# A nanobody against a Bacteroidota response regulator

The target is a DNA-binding response regulator from an unclassified Bacteroidota, possibly just one domain of it: MANHIFLVEDHPISRRGLEAILDAELDLKVCGEAGTAAEARDKIPEADPDLVLVDLSLATGSGLELIKNLQNRRPELPLLVVSMHDEVLYALRCVRAGARGYVMKRRASETLLDAVRQVLDGRIYLSEEMKKRVNQGLEERSEAPVESPLDSLSDRELQIFECLGDGLKTSEIAEQIHLSPKTVSSHQSRIKNKLGIDSTPKLRRWAAIWVEAGYTAEAVDATS

The starting nanobody is: QVQLVESGGGSVQAGGSLRLSCAASGKLDFDYALGWFRQAPGKEREGVAALTLLGGRTYYADSVKGRFTVSLDNAKNTVYLQMNSLKPEDTALYYCAAGRSGYGLRGLGNEADYWGQGTQVTVSA

A model of the two together, with the target as the first chain:
Amino acid sequence: MANHIFLVEDHPISRRGLEAILDAELDLKVCGEAGTAAEARDKIPEADPDLVLVDLSLATGSGLELIKNLQNRRPELPLLVVSMHDEVLYALRCVRAGARGYVMKRRASETLLDAVRQVLDGRIYLSEEMKKRVNQGLEERSEAPVESPLDSLSDRELQIFECLGDGLKTSEIAEQIHLSPKTVSSHQSRIKNKLGIDSTPKLRRWAAIWVEAGYTAEAVDATS
Amino acid sequence: QVQLVESGGGSVQAGGSLRLSCAASGKLDFDYALGWFRQAPGKEREGVAALTLLGGRTYYADSVKGRFTVSLDNAKNTVYLQMNSLKPEDTALYYCAAGRSGYGLRGLGNEADYWGQGTQVTVSA
Repeated sequence: MANHIFLVEDHPISRRGLEAILDAELDLKVCGEAGTAAEARDKIPEADPDLVLVDLSLATGSGLELIKNLQNRRPELPLLVVSMHDEVLYALRCVRAGARGYVMKRRASETLLDAVRQVLDGRIYLSEEMKKRVNQGLEERSEAPVESPLDSLSDRELQIFECLGDGLKTSEIAEQIHLSPKTVSSHQSRIKNKLGIDSTPKLRRWAAIWVEAGYTAEAVDATS
Repeated sequence: QVQLVESGGGSVQAGGSLRLSCAASGKLDFDYALGWFRQAPGKEREGVAALTLLGGRTYYADSVKGRFTVSLDNAKNTVYLQMNSLKPEDTALYYCAAGRSGYGLRGLGNEADYWGQGTQVTVSA
């Protein structure tokens, strides 16, 4: 009897690619799909899947917020993230939010089926690189060096930093993530403090450099 | 191999507090949880509280929410259960357990790889 997989992905080519990988397997079946977080919240209860694949990059809403929301409503429903974002920065954030694994899209053809099956079996899936980093952090305890200043940002602050790097104005960010412009400005001030950046133009420049470098932890240096 | 050793049990009057400790020897994988279960005489063992190693998520049975707190000391490889506002109904043998847990407290109870010997908690009226 096949396990039912629900897809949350707004890019049609990516969605078809994931479907092709999953539906080729006798033990797996795609049972539904959504292109937005709102659509996913509406459709998932009726579809009653065994696992949800979630893309972090949705046109509206936040994949990370969707993970938190679904985890609150259905804590037994496994969520597996499939994303273009660098796992070094995002994988542990997703797991803390309630996800049961993280797969980078560029590796999906090789790793997705194994990840899905491990998560259905009650395990947490991480790449071997992420397992190494987690194990090193546990062995060094809380004394491990900070890998990036970006690790100090809250999930919301990191989301806003991405938007800044995409060139969005404060009002556009507020609209996209459903906050007031005043709240967005407050977050920008906290980001500046955490990153040691003393001006908004410098914050935007660093965010842009970070986006150009591919959202990596190493693309942003702290300044003092 | 992991060995779990509980301590801190004892007798207390209703309304009192106790703190249980569970020291884990050996290395647990990143996707493990540590949790507390209890069994009163003649009853089935039930989950009390758990904490995941990765992500630090906590889970509580409804009967203990707001009264009990689970926490982890990474440096000592020890999980604690702080029990406040104790009731006679909390009287039980308390077990520490470790297992892979992606499903919270229920999943840990079903899938635990390691169990401690238990420590008795008695709450008198």

Residues are numbered sequentially along each chain, without an antibody numbering scheme. All complexes here are computer models, and every binding outcome is a prediction drawn from them.

The site combines helix surfaces with neighboring loops. In CDR1, binder F30 rests on target I124, L126, K131 and V134, while binder K27 and D31 form salt bridges with target E139 and R123, respectively. In CDR2, L54 covers target L92, V95 and V134, and R57 lies against target Q71 and G98. In CDR3, the G102 backbone hydrogen-bonds to target R100, and Y103 lies over target P78, R100 and G122, hydrogen-bonding to the backbone of V119 and L120. Both chains have an R100, so watch which is meant.

Mutations always refer to the binder. Each mutant is built on the running best and compared with it, beginning with the starting sequence.

## Small residues and charges in the CDRs

The first mutant combines G55Y and G102S, and predicted binding is weaker. G55 originally just grazes target R96, and G102 reaches target R100 through its backbone. The mutant has no reliable pose, so its contacts cannot be read. Replacing glycine adds bulk and restricts the backbone, but neither mutation can be singled out.

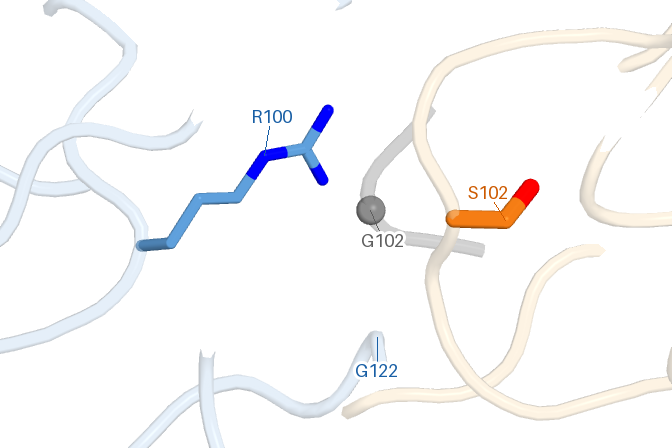
G102S near target R100 and G122, with the old side chain gray, the new one orange and target residues blue. Each close-up shows one of several predicted models, with close polar atoms joined by dashes; the text follows the consensus of the predictions, so the two can differ.

D31S with R57I is inferior by the score. Serine cannot reproduce the salt bridge from D31 to target R123, and isoleucine is shorter and more branched than the arginine lying on target Q71 and G98. Either change could matter, but the model again settles on no dependable placement.

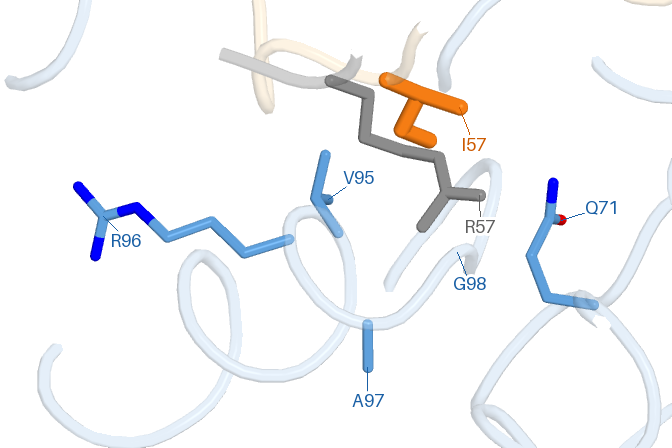
R57I with target Q71, V95, R96, A97 and G98.

G102I alone is predicted to be deleterious. A branched side chain may be hard to fit where the glycine backbone meets target R100 in this version of the loop, though the pose is too uncertain to check. The starting sequence remains the running best.

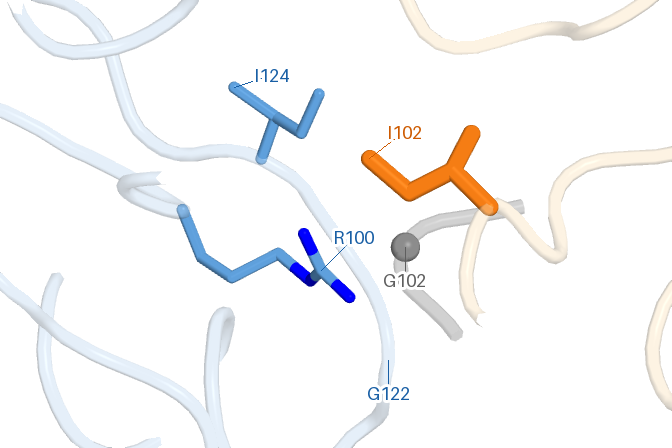
G102I with target R100, G122 and I124.

## Aromatic and polar side chains against the target backbone

With F30Y and Y103H, the modelled interface improves. Y30 keeps the phenylalanine's packing on target I124, L126, K131 and V134, and adds a hydrogen bond to the I124 backbone, as its hydroxyl allows. The smaller H103 gives up the tyrosine's hydrogen bonds and, of its old partners, keeps only target G122. Meanwhile, binder G102 gains a backbone-to-backbone hydrogen bond with G122, and binder R57 ends up near the like charge of target R100. The credit belongs to the pair, and both mutations carry forward.

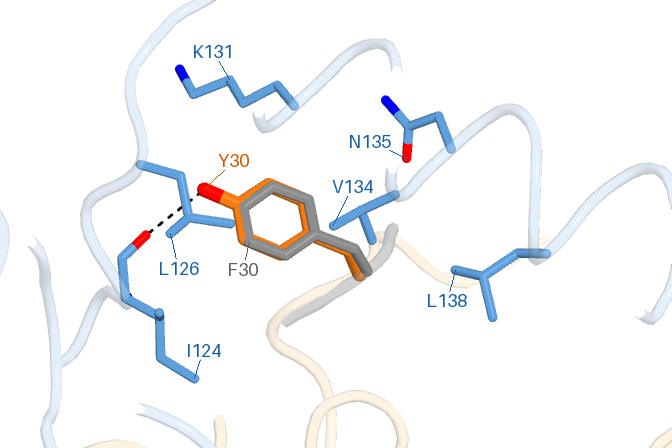
F30Y with target I124, L126, K131, V134, N135 and L138.

Next come R57H and G104A, and predicted affinity is higher. H57 hydrogen-bonds to the backbone of target V95, R96 and G98 and sits against A97 and G98. A mostly neutral ring that can donate or accept hydrogen bonds plausibly suits this exposed backbone, and it avoids the arginine's repulsion with target R100. G104 only brushed target E76, and A104 has no lasting contact. The contacts point toward H57, although no mutant separates the two. Both join the running best.

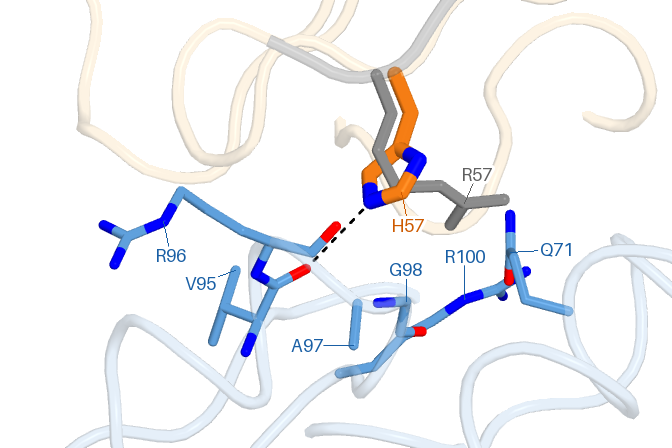
R57H with target Q71, V95, R96, A97, G98 and R100.

## CDR3 and its surroundings

On this background, G102I gives weaker predicted binding. Isoleucine keeps the backbone pairing with target G122 and adds packing there, but the glycine's hydrogen bond to target R100 disappears. Elsewhere, H57 trades its bonds to target V95 and R96 for one to A99, binder D31 leaves target I124, and framework K65 gains a salt bridge with target E76. The losses may outweigh the gains, and glycine stays.

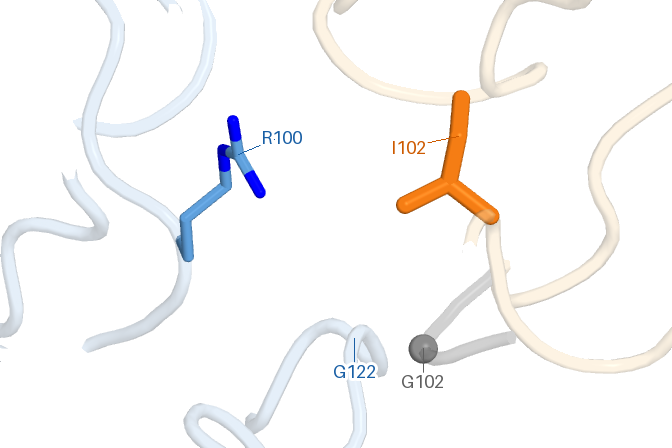
G102I with target R100 and G122, the old binder superimposed on the new pose.

G99S is superior by the score and enters the running best. Neither glycine nor serine touches the target consistently. Binder K27 gains packing on target E139 and H57 loses its bond to target G98, which hardly explains the result. Serine may narrow the shapes available to CDR3, but that is an inference.

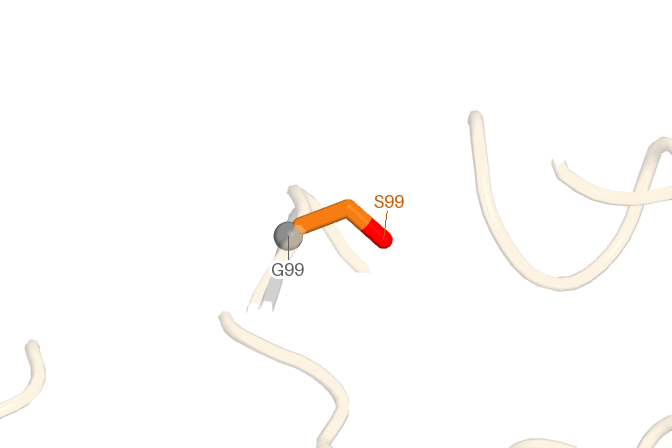
G99S, with no target residue near enough to draw.

Pairing D31G with L105V makes the modelled interface deteriorate sharply. D31 lay against target R123 and I124, whereas glycine only skims I124. L105 reached target R100, but the shorter valine sits on target P75 and E76 instead, and binder K27 loses its packing on target E139. Trimming both side chains probably removes support from two parts of the site. Neither is kept.

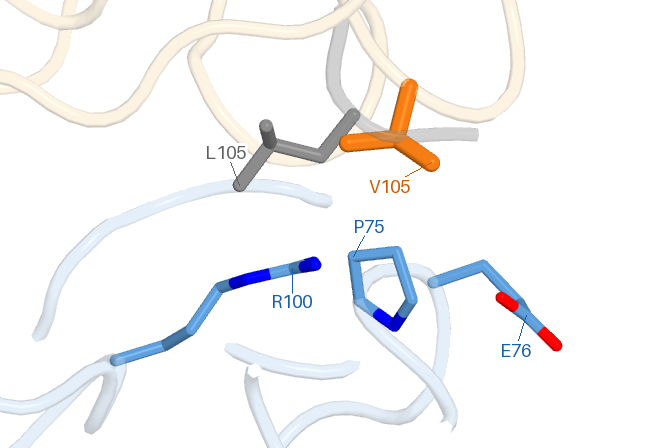
L105V with target P75, E76 and R100.

## The CDR1 patch

Y30F plus G55N is predicted to be strongly deleterious. Phenylalanine covers the same target residues as tyrosine but loses the hydrogen bond to the I124 backbone. N55 replaces a glancing contact with a bond to the target V95 backbone and packing on R96. However, H57 loses its own bond to V95, so the asparagine may simply displace a neighbor. Binder S101 also leaves target I124. The missing hydroxyl cannot take all the blame, and both mutations are dropped.

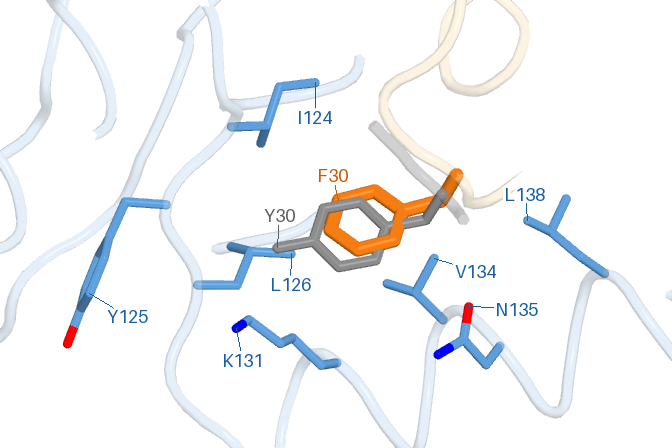
Y30F with target I124, Y125, L126, K131, V134, N135 and L138.

For Y30V alone, predicted affinity is much lower. Valine touches target V134 and L138 but loses I124, L126 and K131, along with the hydrogen bond. Contacts also vanish from binder K27, R100 and H103. Hydrophobicity alone seems insufficient here: a broad ring can span the patch, and a short branched side chain cannot. Y30 stays.

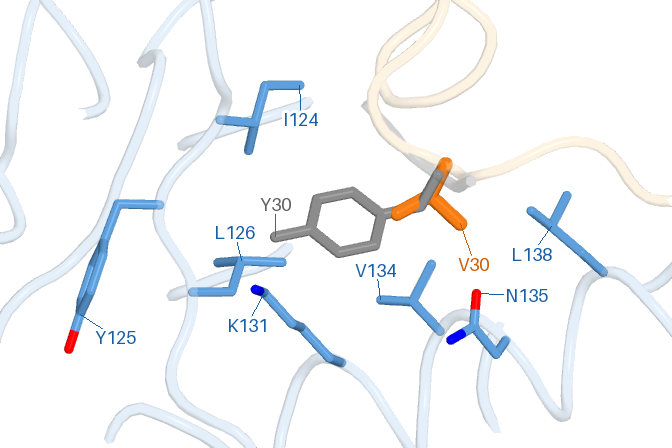
Y30V with target I124, Y125, L126, K131, V134, N135 and L138.

## Loop shape in CDR3 and CDR1

G102P with R106V is far inferior by the score. Proline leans on target R100 but has no backbone NH to donate, and the pairing with target G122 is gone. V106 loses the arginine's contact with the acidic target E76. Binder S101, H103 and L105 lose contacts too, including H103's bond to the target D121 backbone. This suggests a broad disturbance of CDR3, and the pair is discarded.

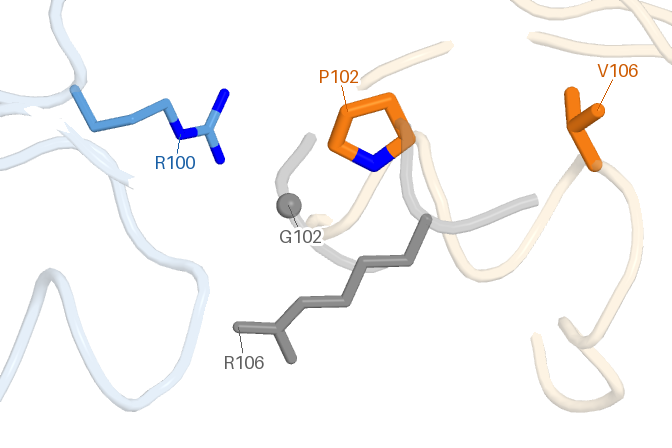
G102P and R106V with target R100, the old binder superimposed on the new pose.

L28S leaves predicted binding much weaker and is not kept. L28 has no persistent target contact, and the mutant yields no trustworthy pose, so contacts offer no explanation. The leucine may support CDR1 from within, a job that a small polar serine would do poorly.

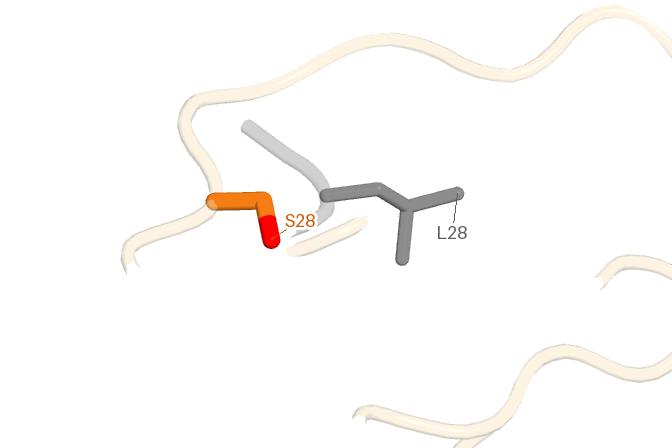
L28S, with the mutant superimposed on the earlier design's pose and no target residue near enough to draw.

With G102A, the modelled interface deteriorates markedly. Alanine touches target G122 but loses the backbone hydrogen bond to it. H103 also loses its bond to target D121, and L105 comes off target R100. Even a methyl group can apparently reposition this loop, so glycine is retained.

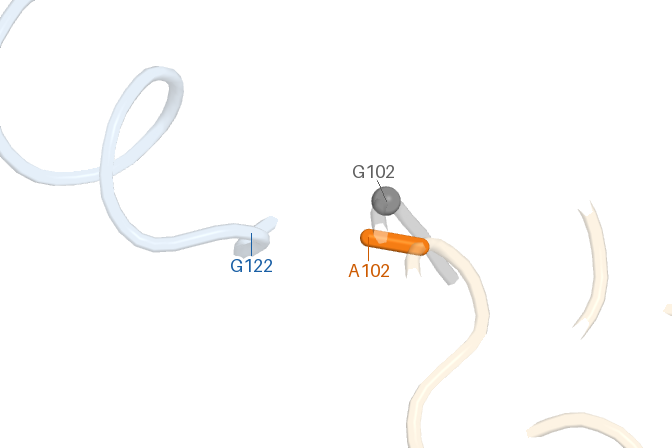
G102A with target G122.

S101R together with G102P lowers predicted affinity. S101 rested on target I124, while the longer arginine extends along target D121, G122 and R123, forming a salt bridge and a backbone hydrogen bond with D121. Proline touches I124 but again forfeits the G122 pairing. H103 loses its bond to D121, D31 leaves target I124, and L54 leaves target V134. The new salt bridge does not appear to cover these losses, though R101 is never tested alone. Neither mutation carries forward.

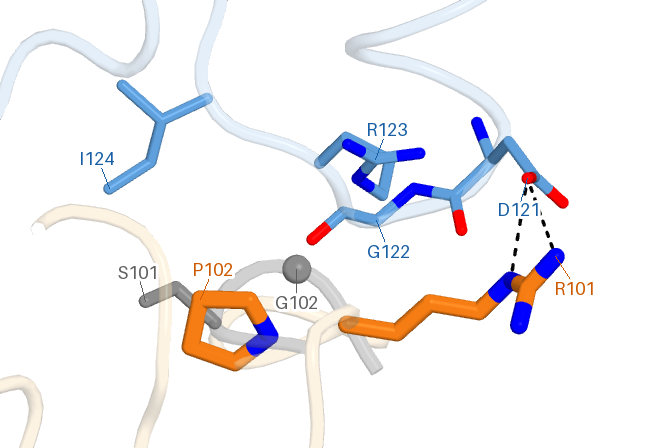
S101R and G102P with target D121, G122, R123 and I124, the old binder superimposed on the new pose.

G102I, now alongside S99, is predicted to be beneficial and becomes the running best. Isoleucine keeps the backbone pairing with target G122 and packs against it. Binder D29 and Y30 gain contact with target N135, and H57 bonds to the target A99 backbone. In exchange, Y30 loses its bond to I124, D31 leaves I124, and L54 leaves V134.

The previous G102I mutant also kept the G122 pairing, so that bond alone cannot explain the reversal. The two backgrounds differ only by G99S, which suggests that serine helps the loop accommodate isoleucine.

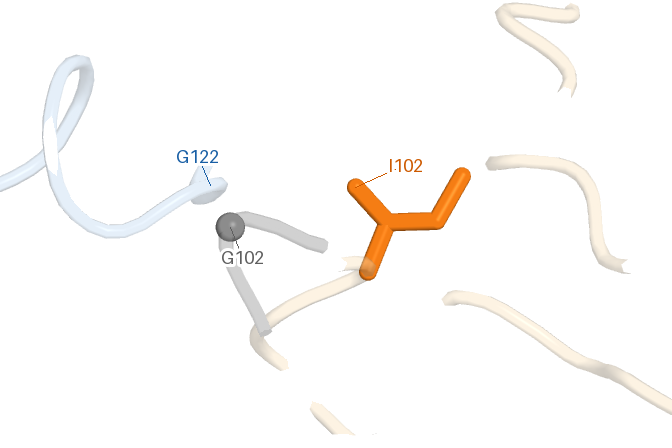
G102I with target G122, the old binder superimposed on the new pose.

## What this target wants

The best design overall carries F30Y, R57H, G99S, G102I, Y103H and G104A: QVQLVESGGGSVQAGGSLRLSCAASGKLDYDYALGWFRQAPGKEREGVAALTLLGGHTYYADSVKGRFTVSLDNAKNTVYLQMNSLKPEDTALYYCAASRSIHALRGLGNEADYWGQGTQVTVSA

It is far superior to the start by the score, although its predicted interface is only moderately confident.

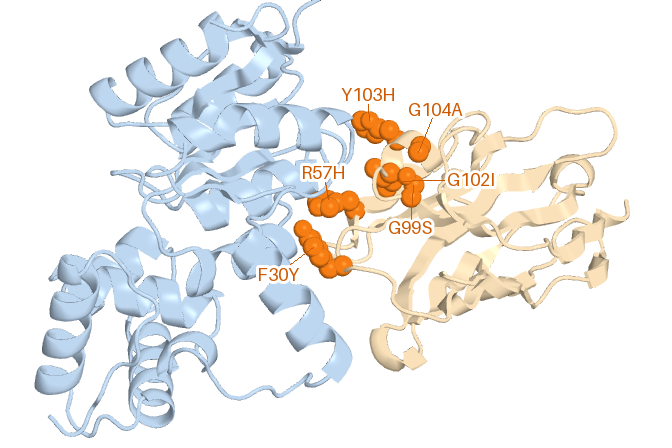
The final complex, with the target pale blue, the binder pale orange and the side chains that differ from the start shown as orange spheres.

The predictions favor a large aromatic at binder position 30, where tyrosine finally covers target L126, V134, N135 and L138. Its bond to I124 appears dispensable. In CDR2, the hydrophobic L54, never varied, covers target L92 and V95, while a compact polar ring at 57 engages target G98, A99 and R100. Framework K65 supplies a positive charge opposite target E76.

In CDR3, the models favor backbone recognition: S101 and H103 hydrogen-bond to the target D121 backbone, and residue 102 pairs with G122. Glycine supports that pairing, and isoleucine is favored only with S99 present. Binder R100 stays against target R123 despite their like charges, and no replacement is tested.

The predictions argue against valine at 30, serine at 28, and alanine or proline at 102. Replacing G55, or shortening D31, L105 or R106, also fares poorly, though only paired mutations test these. Proline likewise appears only in pairs. Residues away from the target still deserve care, since they may set the loop shapes on which the contacts depend.